A nanobody against an alphaproteobacterial virulence factor domain

A tryptophan sat on a strand of the target, beside a helix bearing a tyrosine and a leucine, with lysines nearby. This site belongs to a virulence factor domain-containing protein from Alphaproteobacteria. Every structure and binding effect described here was computed, and none was measured.

Target sequence: MQVTIIYWRDIPSQVVSGTGRKKSKIMLSDRFQEAIDMAAMRDKSHESSDYLEGWRKENLSEFDETAEDITASVASGLEAKFDDELLRSFVTNGGWETR

Starting nanobody: QVQLVESGGGLAQAGGSLRLSCAASGRISSNDYMAWFRQPPGKEREFVAAGRWGDGRTYYADSVKGRFTISRDNAKNTVYLQMNSLKPEDTAVYYCAATKGPAVVFSDLDDYWGQGTQVTVSS

Predicted structure:
Amino acid sequence: MQVTIIYWRDIPSQVVSGTGRKKSKIMLSDRFQEAIDMAAMRDKSHESSDYLEGWRKENLSEFDETAEDITASVASGLEAKFDDELLRSFVTNGGWETR
Amino acid sequence: QVQLVESGGGLAQAGGSLRLSCAASGRISSNDYMAWFRQPPGKEREFVAAGRWGDGRTYYADSVKGRFTISRDNAKNTVYLQMNSLKPEDTAVYYCAATKGPAVVFSDLDDYWGQGTQVTVSS
Repeated sequence: MQVTIIYWRDIPSQVVSGTGRKKSKIMLSDRFQEAIDMAAMRDKSHESSDYLEGWRKENLSEFDETAEDITASVASGLEAKFDDELLRSFVTNGGWETR
Repeated sequence: QVQLVESGGGLAQAGGSLRLSCAASGRISSNDYMAWFRQPPGKEREFVAAGRWGDGRTYYADSVKGRFTISRDNAKNTVYLQMNSLKPEDTAVYYCAATKGPAVVFSDLDDYWGQGTQVTVSS
């Protein structure tokens, strides 16, 4: 089973596993969308093609677990990793971890 | 559940205008995105425009920026795509889509789709 993390630049947004109509999908908490919005506004990319180009997928290795279990596990790990201080630093850096 | 119904497609001459409508039935959250995609003949579906329901932020593909405008009518639960300065390369089936969250540009991640409306632009 393929697991995919959706990012805007380096800020995660959602975790997806499976394909087509059998997808399991978890949106990260609203603070992630808020961080993406703030980063895009600071960089003025919300009015340019740069915003659209910021969206990317990261495919993780296949797993033996069920789609729902692995999607939830990955999402929980991202929620724990990105506390509010870390998200704020990414926002200040235009959505990038390093630049 | 959300159902989406597109209307307003048809034939236009190059330089002309068309306005597409997408009526939504069901609840649309303030964090949801409504988007337009199109599938030109023989090509894959591509992103056209999106709007965030709650605050009305809009995003456009470069190929339509300055010519197309997405807007909404909250009272009618409807999203519009005003298409001006139409070109033959705008010929496509146009789809309305809705998704929870911000990754609206990926067509394989949108949660709800309409059936599509044909737009044909003659030279």

Numbering runs sequentially along each chain, not by an antibody scheme. The binder's CDR3 lay across the target's Trp55 and reached Lys23, Lys25 and Lys57, while CDR2 met Asp37 and Tyr51. Each mutant carried binder swaps and was compared with the parent sequence, the best design up to then.

1. With proline 102 to leucine and aspartate 110 to tyrosine, both in CDR3, the modelled interface improved. Leu102 kept proline's contacts with the target's Gln33 and Trp55 and also reached Ile36, plausibly covering more nonpolar surface. Position 110 had no lasting contact either way. Although neither swap was isolated, both entered the parent sequence.

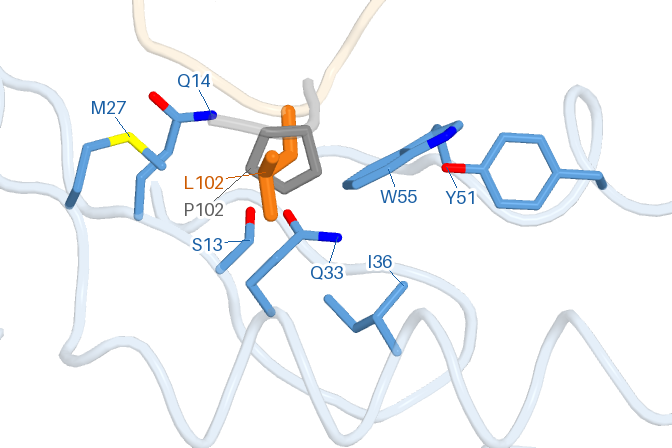
Proline 102 to leucine near the target's Gln33, Ile36 and Trp55, with the old side chain gray, the new one orange and target residues blue. In every panel, a dashed line is a polar contact in that particular model; the text counts only contacts that most of the models share.

2. Computed binding went down with leucine 102 to arginine and aspartate 111 to glutamine. The mutant could not be placed reliably. It put a charge where leucine had met the target's Ile36 and Trp55 and removed the acid paired with Lys25, so either swap could have been responsible.

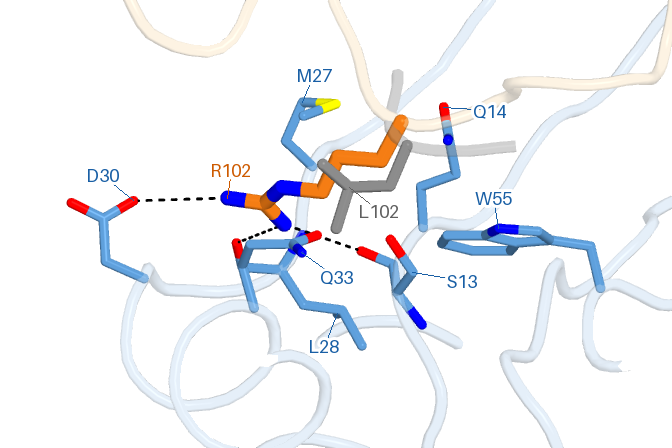
Leucine 102 to arginine near the target's Met27, Gln33 and Trp55.

3. Changing CDR3 valine 105 to phenylalanine made the modelled interface deteriorate. Valine had rested against the target's Leu52, whereas the ring found no stable partner, suggesting that it was too large for this spot.

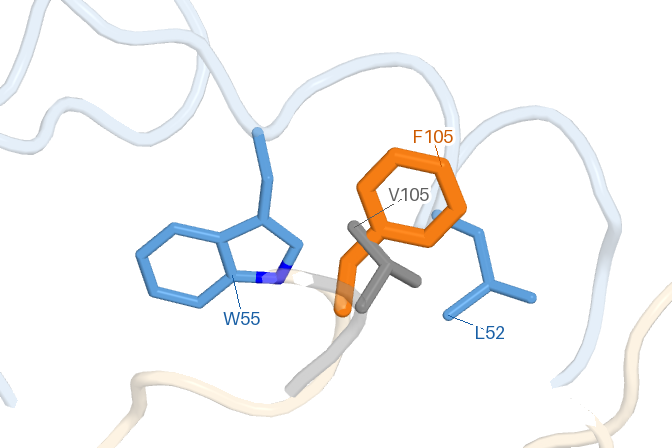
Valine 105 to phenylalanine beside the target's Leu52 and Trp55.

4. Arginine 52 to asparagine in CDR2, with alanine 103 to methionine in CDR3, left computed binding about level. Met103 lay against the target's Tyr51 and made backbone hydrogen bonds to Tyr51 and Trp55. However, the binder lost its Arg52 salt bridge to Asp37, its Thr99 hydrogen bond to Lys25 and its Leu109 contact with Val16. Gains and losses may have cancelled, and the parent sequence stayed.

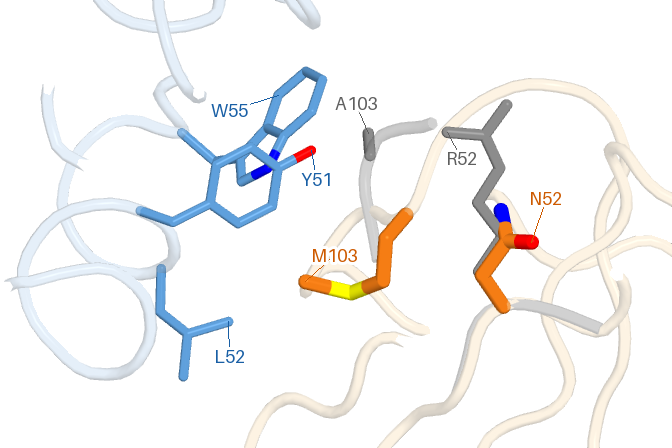
Alanine 103 to methionine and arginine 52 to asparagine, with the old binder laid onto the new pose and the target's Tyr51, Leu52 and Trp55 drawn.

5. On changing CDR3 phenylalanine 106 to lysine, computed binding went down sharply. The ring had lain along the target's Trp55, Arg56 and Lys57, and the mutant had no dependable placement. Losing aromatic packing and adding positive charge beside basic residues probably both hurt.

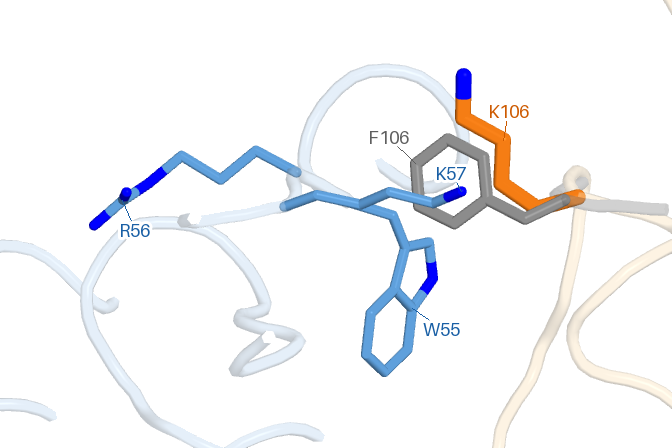
Phenylalanine 106 to lysine by the target's Trp55, Arg56 and Lys57.

6. The modelled interface deteriorated with CDR3 valine 104 to tryptophan. Valine had only grazed the target's Leu52 and Trp55. Tryptophan settled against Tyr51 and Leu52, but the binder's Tyr59 lost contact with Leu52, perhaps crowded out by the larger ring.

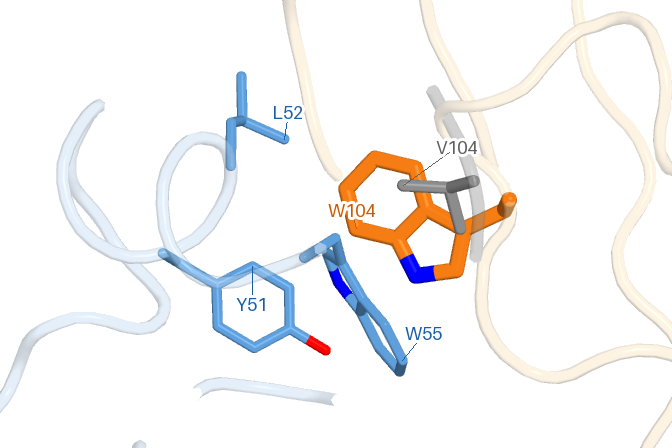
Valine 104 to tryptophan near the target's Tyr51, Leu52 and Trp55.

7. Arginine 52 to tyrosine, on its own, left computed binding essentially unchanged. The salt bridge to the target's Asp37 disappeared and nothing replaced it, suggesting that it had contributed little. The swap was not kept.

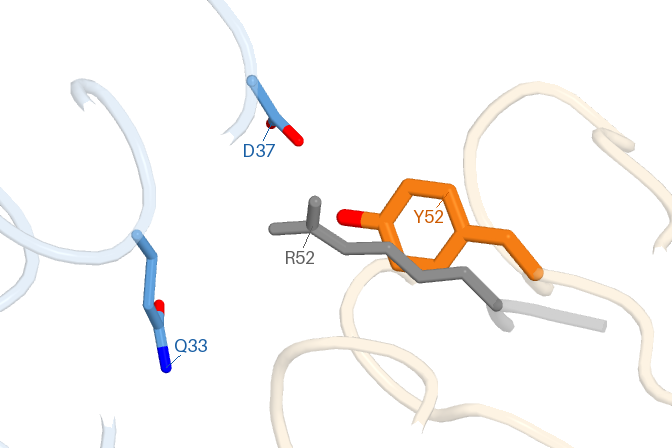
Arginine 52 to tyrosine near the target's Gln33 and Asp37.

8. Pairing arginine 52 to asparagine with tyrosine 110 to phenylalanine made no appreciable difference to the modelled interface. The bridge to the target's Asp37 again went, and neither ring at 110 engaged the target consistently. The parent sequence stood.

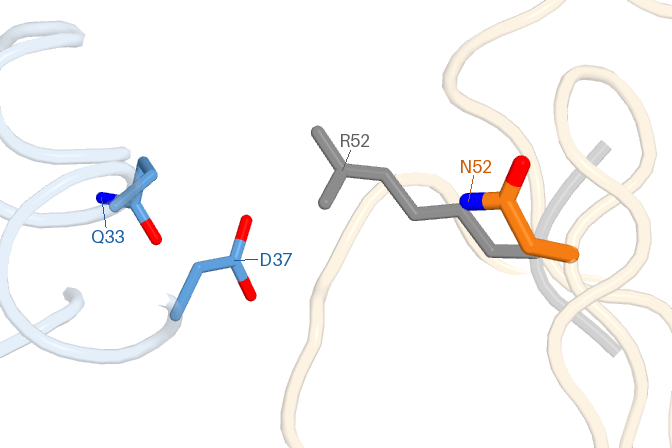
Arginine 52 to asparagine near the target's Gln33 and Asp37.

9. With aspartate 32 to tyrosine in CDR1 and aspartate 108 to glutamate in CDR3, computed binding went up greatly. Position 32 had no persistent contact before or after. Glu108 kept the salt bridge to the target's Lys57 but lost the backbone hydrogen bond to Lys23. The binder's Ala103 gained backbone bonds to Tyr51 and Trp55, and its Val104 closed against Trp55, while links to Asp37, Lys25 and Val16 were shed. The longer acid may have let the loop settle differently, but the credit could not be divided. Both swaps were carried forward.

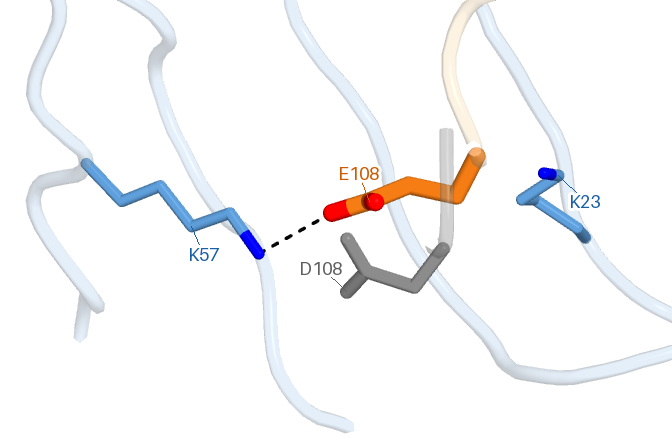
Aspartate 108 to glutamate near the target's Lys23 and Lys57.

10. Alanine 103 to valine improved the modelled interface and joined the parent sequence. The backbone bonds to the target's Tyr51 and Trp55 held, and the side chain now touched Tyr51, suggesting that a little more nonpolar bulk fitted here. The binder's Arg52 also regained its bridge to Asp37.

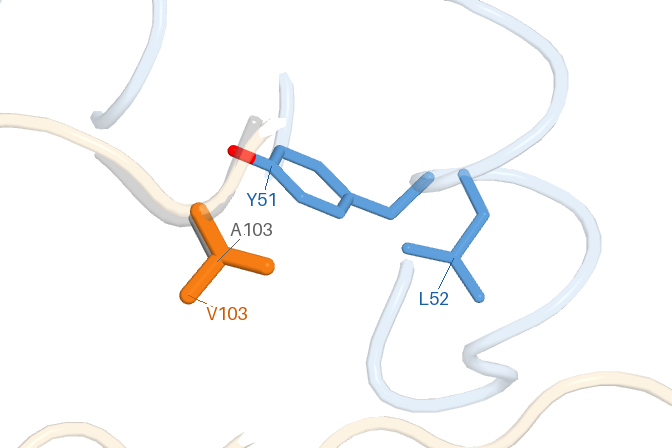
Alanine 103 to valine beside the target's Tyr51 and Leu52.

11. Computed binding went down steeply when CDR2 tyrosine 59 became histidine. The smaller, more polar ring still met the target's Tyr51 and Leu52 but no longer Ser48. The binder's Val103 exchanged its hold on Tyr51 for contact with Trp55, and its Arg52 left Asp37. Tyrosine had probably helped seat the binder along this helix.

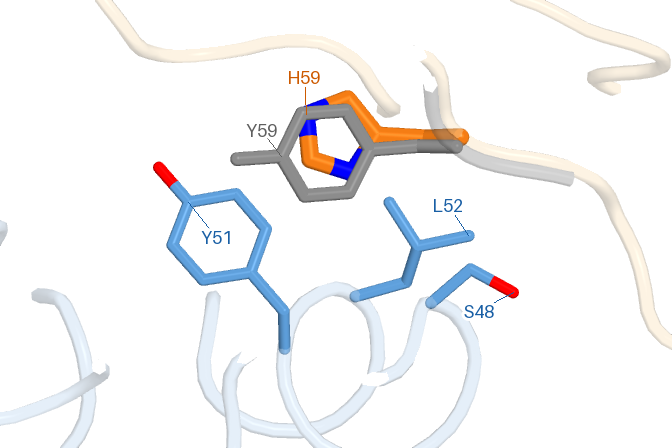
Tyrosine 59 to histidine by the target's Ser48, Tyr51 and Leu52.

12. Arginine 52 to tyrosine, made in the newer parent sequence, left computed binding much as it was. Once more the bridge to the target's Asp37 appeared dispensable, and arginine stayed.

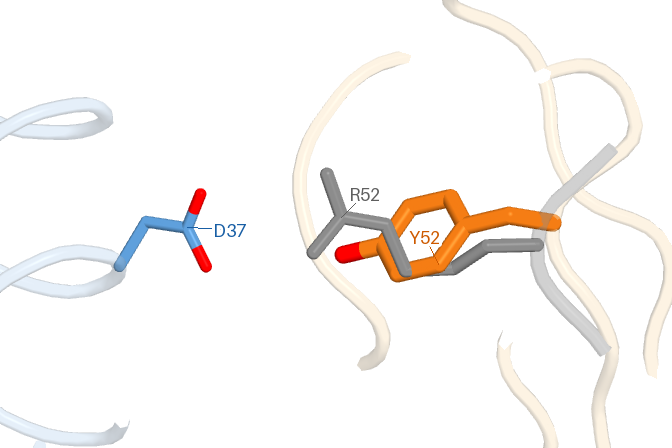
Arginine 52 to tyrosine near the target's Asp37.

13. The modelled interface improved with CDR3 leucine 109 to valine, which was retained. Valine preserved the contact with the target's Ile6 and the backbone bond to Lys25, and added Gln14. The binder's Thr99 recovered its hydrogen bond to Lys25, although its Arg52, Tyr59 and Val103 side chains lost Asp37, Ser48 and Tyr51, respectively. The shorter, branched residue may have sat more snugly against the target's strands.

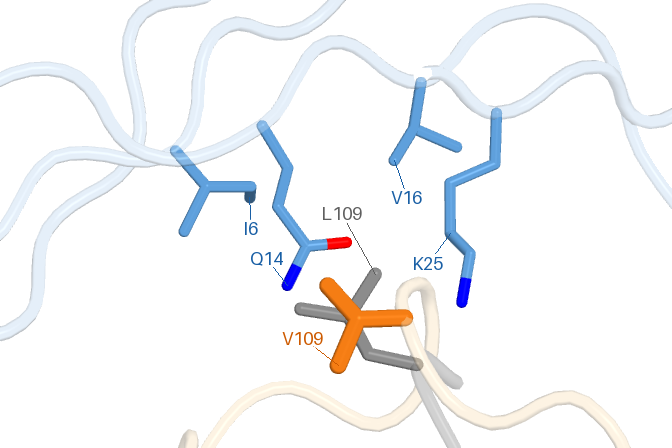
Leucine 109 to valine among the target's Ile6, Gln14, Val16 and Lys25.

14. Valine 103 to tryptophan with glutamate 108 to valine sent computed binding far down. Trp103 touched the target's Tyr51, Leu52 and Trp55 but gave up the backbone bonds. The binder's Leu102 lost Ile36 and Trp55, and its Val105 lost Leu52. Val108 kept a backbone bond to Lys23, which the parent sequence had regained, but could not pair with Lys57. Excess bulk, lost charge or both may have been responsible.

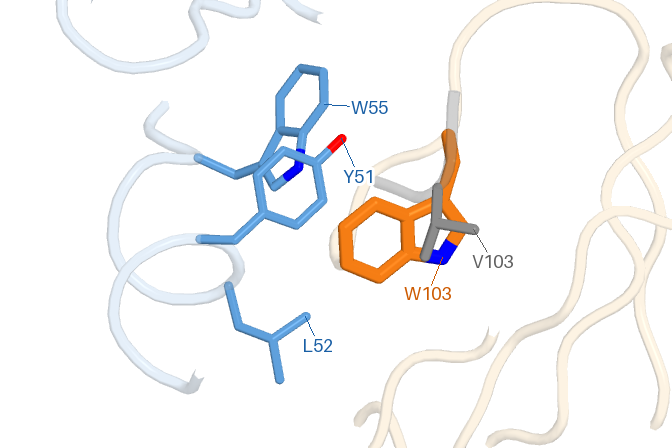
Valine 103 to tryptophan by the target's Tyr51, Leu52 and Trp55.

15. With phenylalanine 106 to aspartate, the modelled interface deteriorated severely. Contacts with the target's Ile6, Trp55 and Arg56 vanished, leaving only Lys57. Since either charge had fared badly here, the ring's broad nonpolar face was probably what mattered.

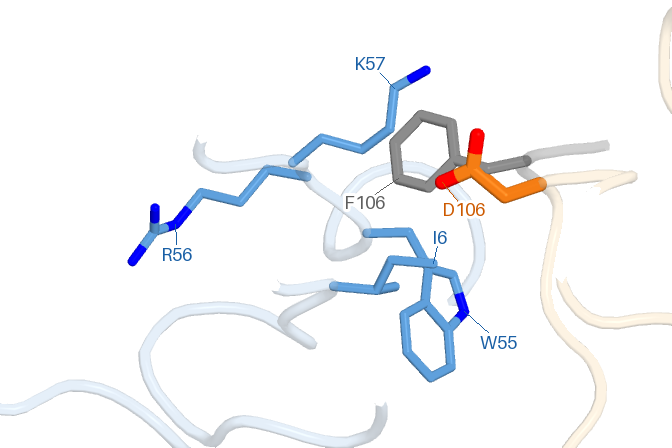
Phenylalanine 106 to aspartate near the target's Ile6, Trp55, Arg56 and Lys57.

16. Computed binding went down heavily with tyrosine 59 to phenylalanine and tyrosine 110 to arginine. Phe59 still met the target's Tyr51 and Leu52. Tyr110 had only brushed Lys23, whereas Arg110 made a backbone bond to Lys25, and the binder's Thr99 lost its bond to that lysine. These changes hardly explained so large a fall, though the missing hydroxyl or a positive charge near lysines may have contributed.

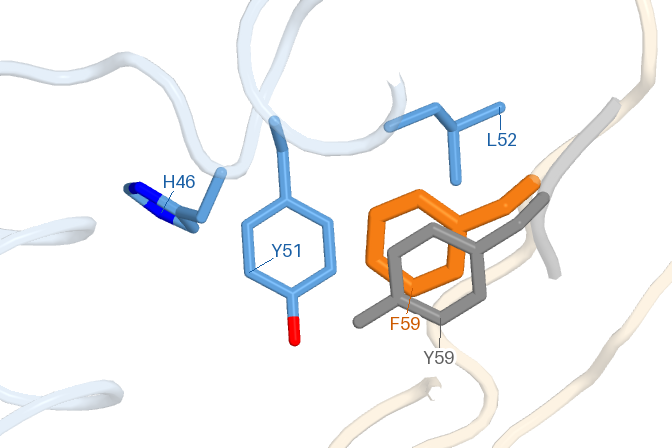
Tyrosine 59 to phenylalanine near the target's His46, Tyr51 and Leu52.

The best design was mutant 13, carrying Tyr32, Leu102, Val103, Glu108, Val109 and Tyr110. Its computed binding was far above that of the start, and its interface was predicted with confidence, although its framework Asp62 lay near the target's like-charged Glu53.

Final nanobody: QVQLVESGGGLAQAGGSLRLSCAASGRISSNYYMAWFRQPPGKEREFVAAGRWGDGRTYYADSVKGRFTISRDNAKNTVYLQMNSLKPEDTAVYYCAATKGLVVVFSEVYDYWGQGTQVTVSS

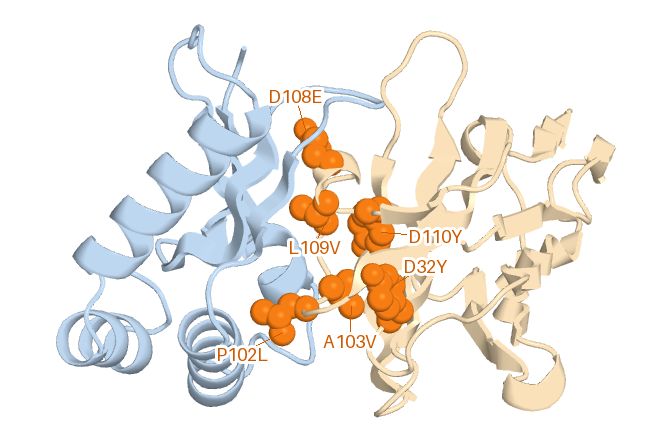
The final complex, with the target pale blue, the binder pale orange and side chains that differ from the start as orange spheres.

For this target, the predictions favored a nonpolar CDR3 around Trp55: leucine at binder position 102, compact valines at 103 to 105, and phenylalanine at 106. The preferred design also had backbone bonds from 103 to the target's Tyr51 and Trp55, tyrosine at 59 against Tyr51 and Leu52, valine at 109 against Ile6 and Gln14, and acids at 108 and 111 paired with Lys57 and Lys25. Position 52 tolerated change, and the tyrosines at 32 and 110 were kept without their roles being isolated. The predictions argued against charge at 106, histidine at 59 and large rings at 104 or 105. Less certainly, because they came in paired swaps, they also disfavored tryptophan at 103, phenylalanine at 59, arginine at 102 or 110, and loss of the acid at 108 or 111.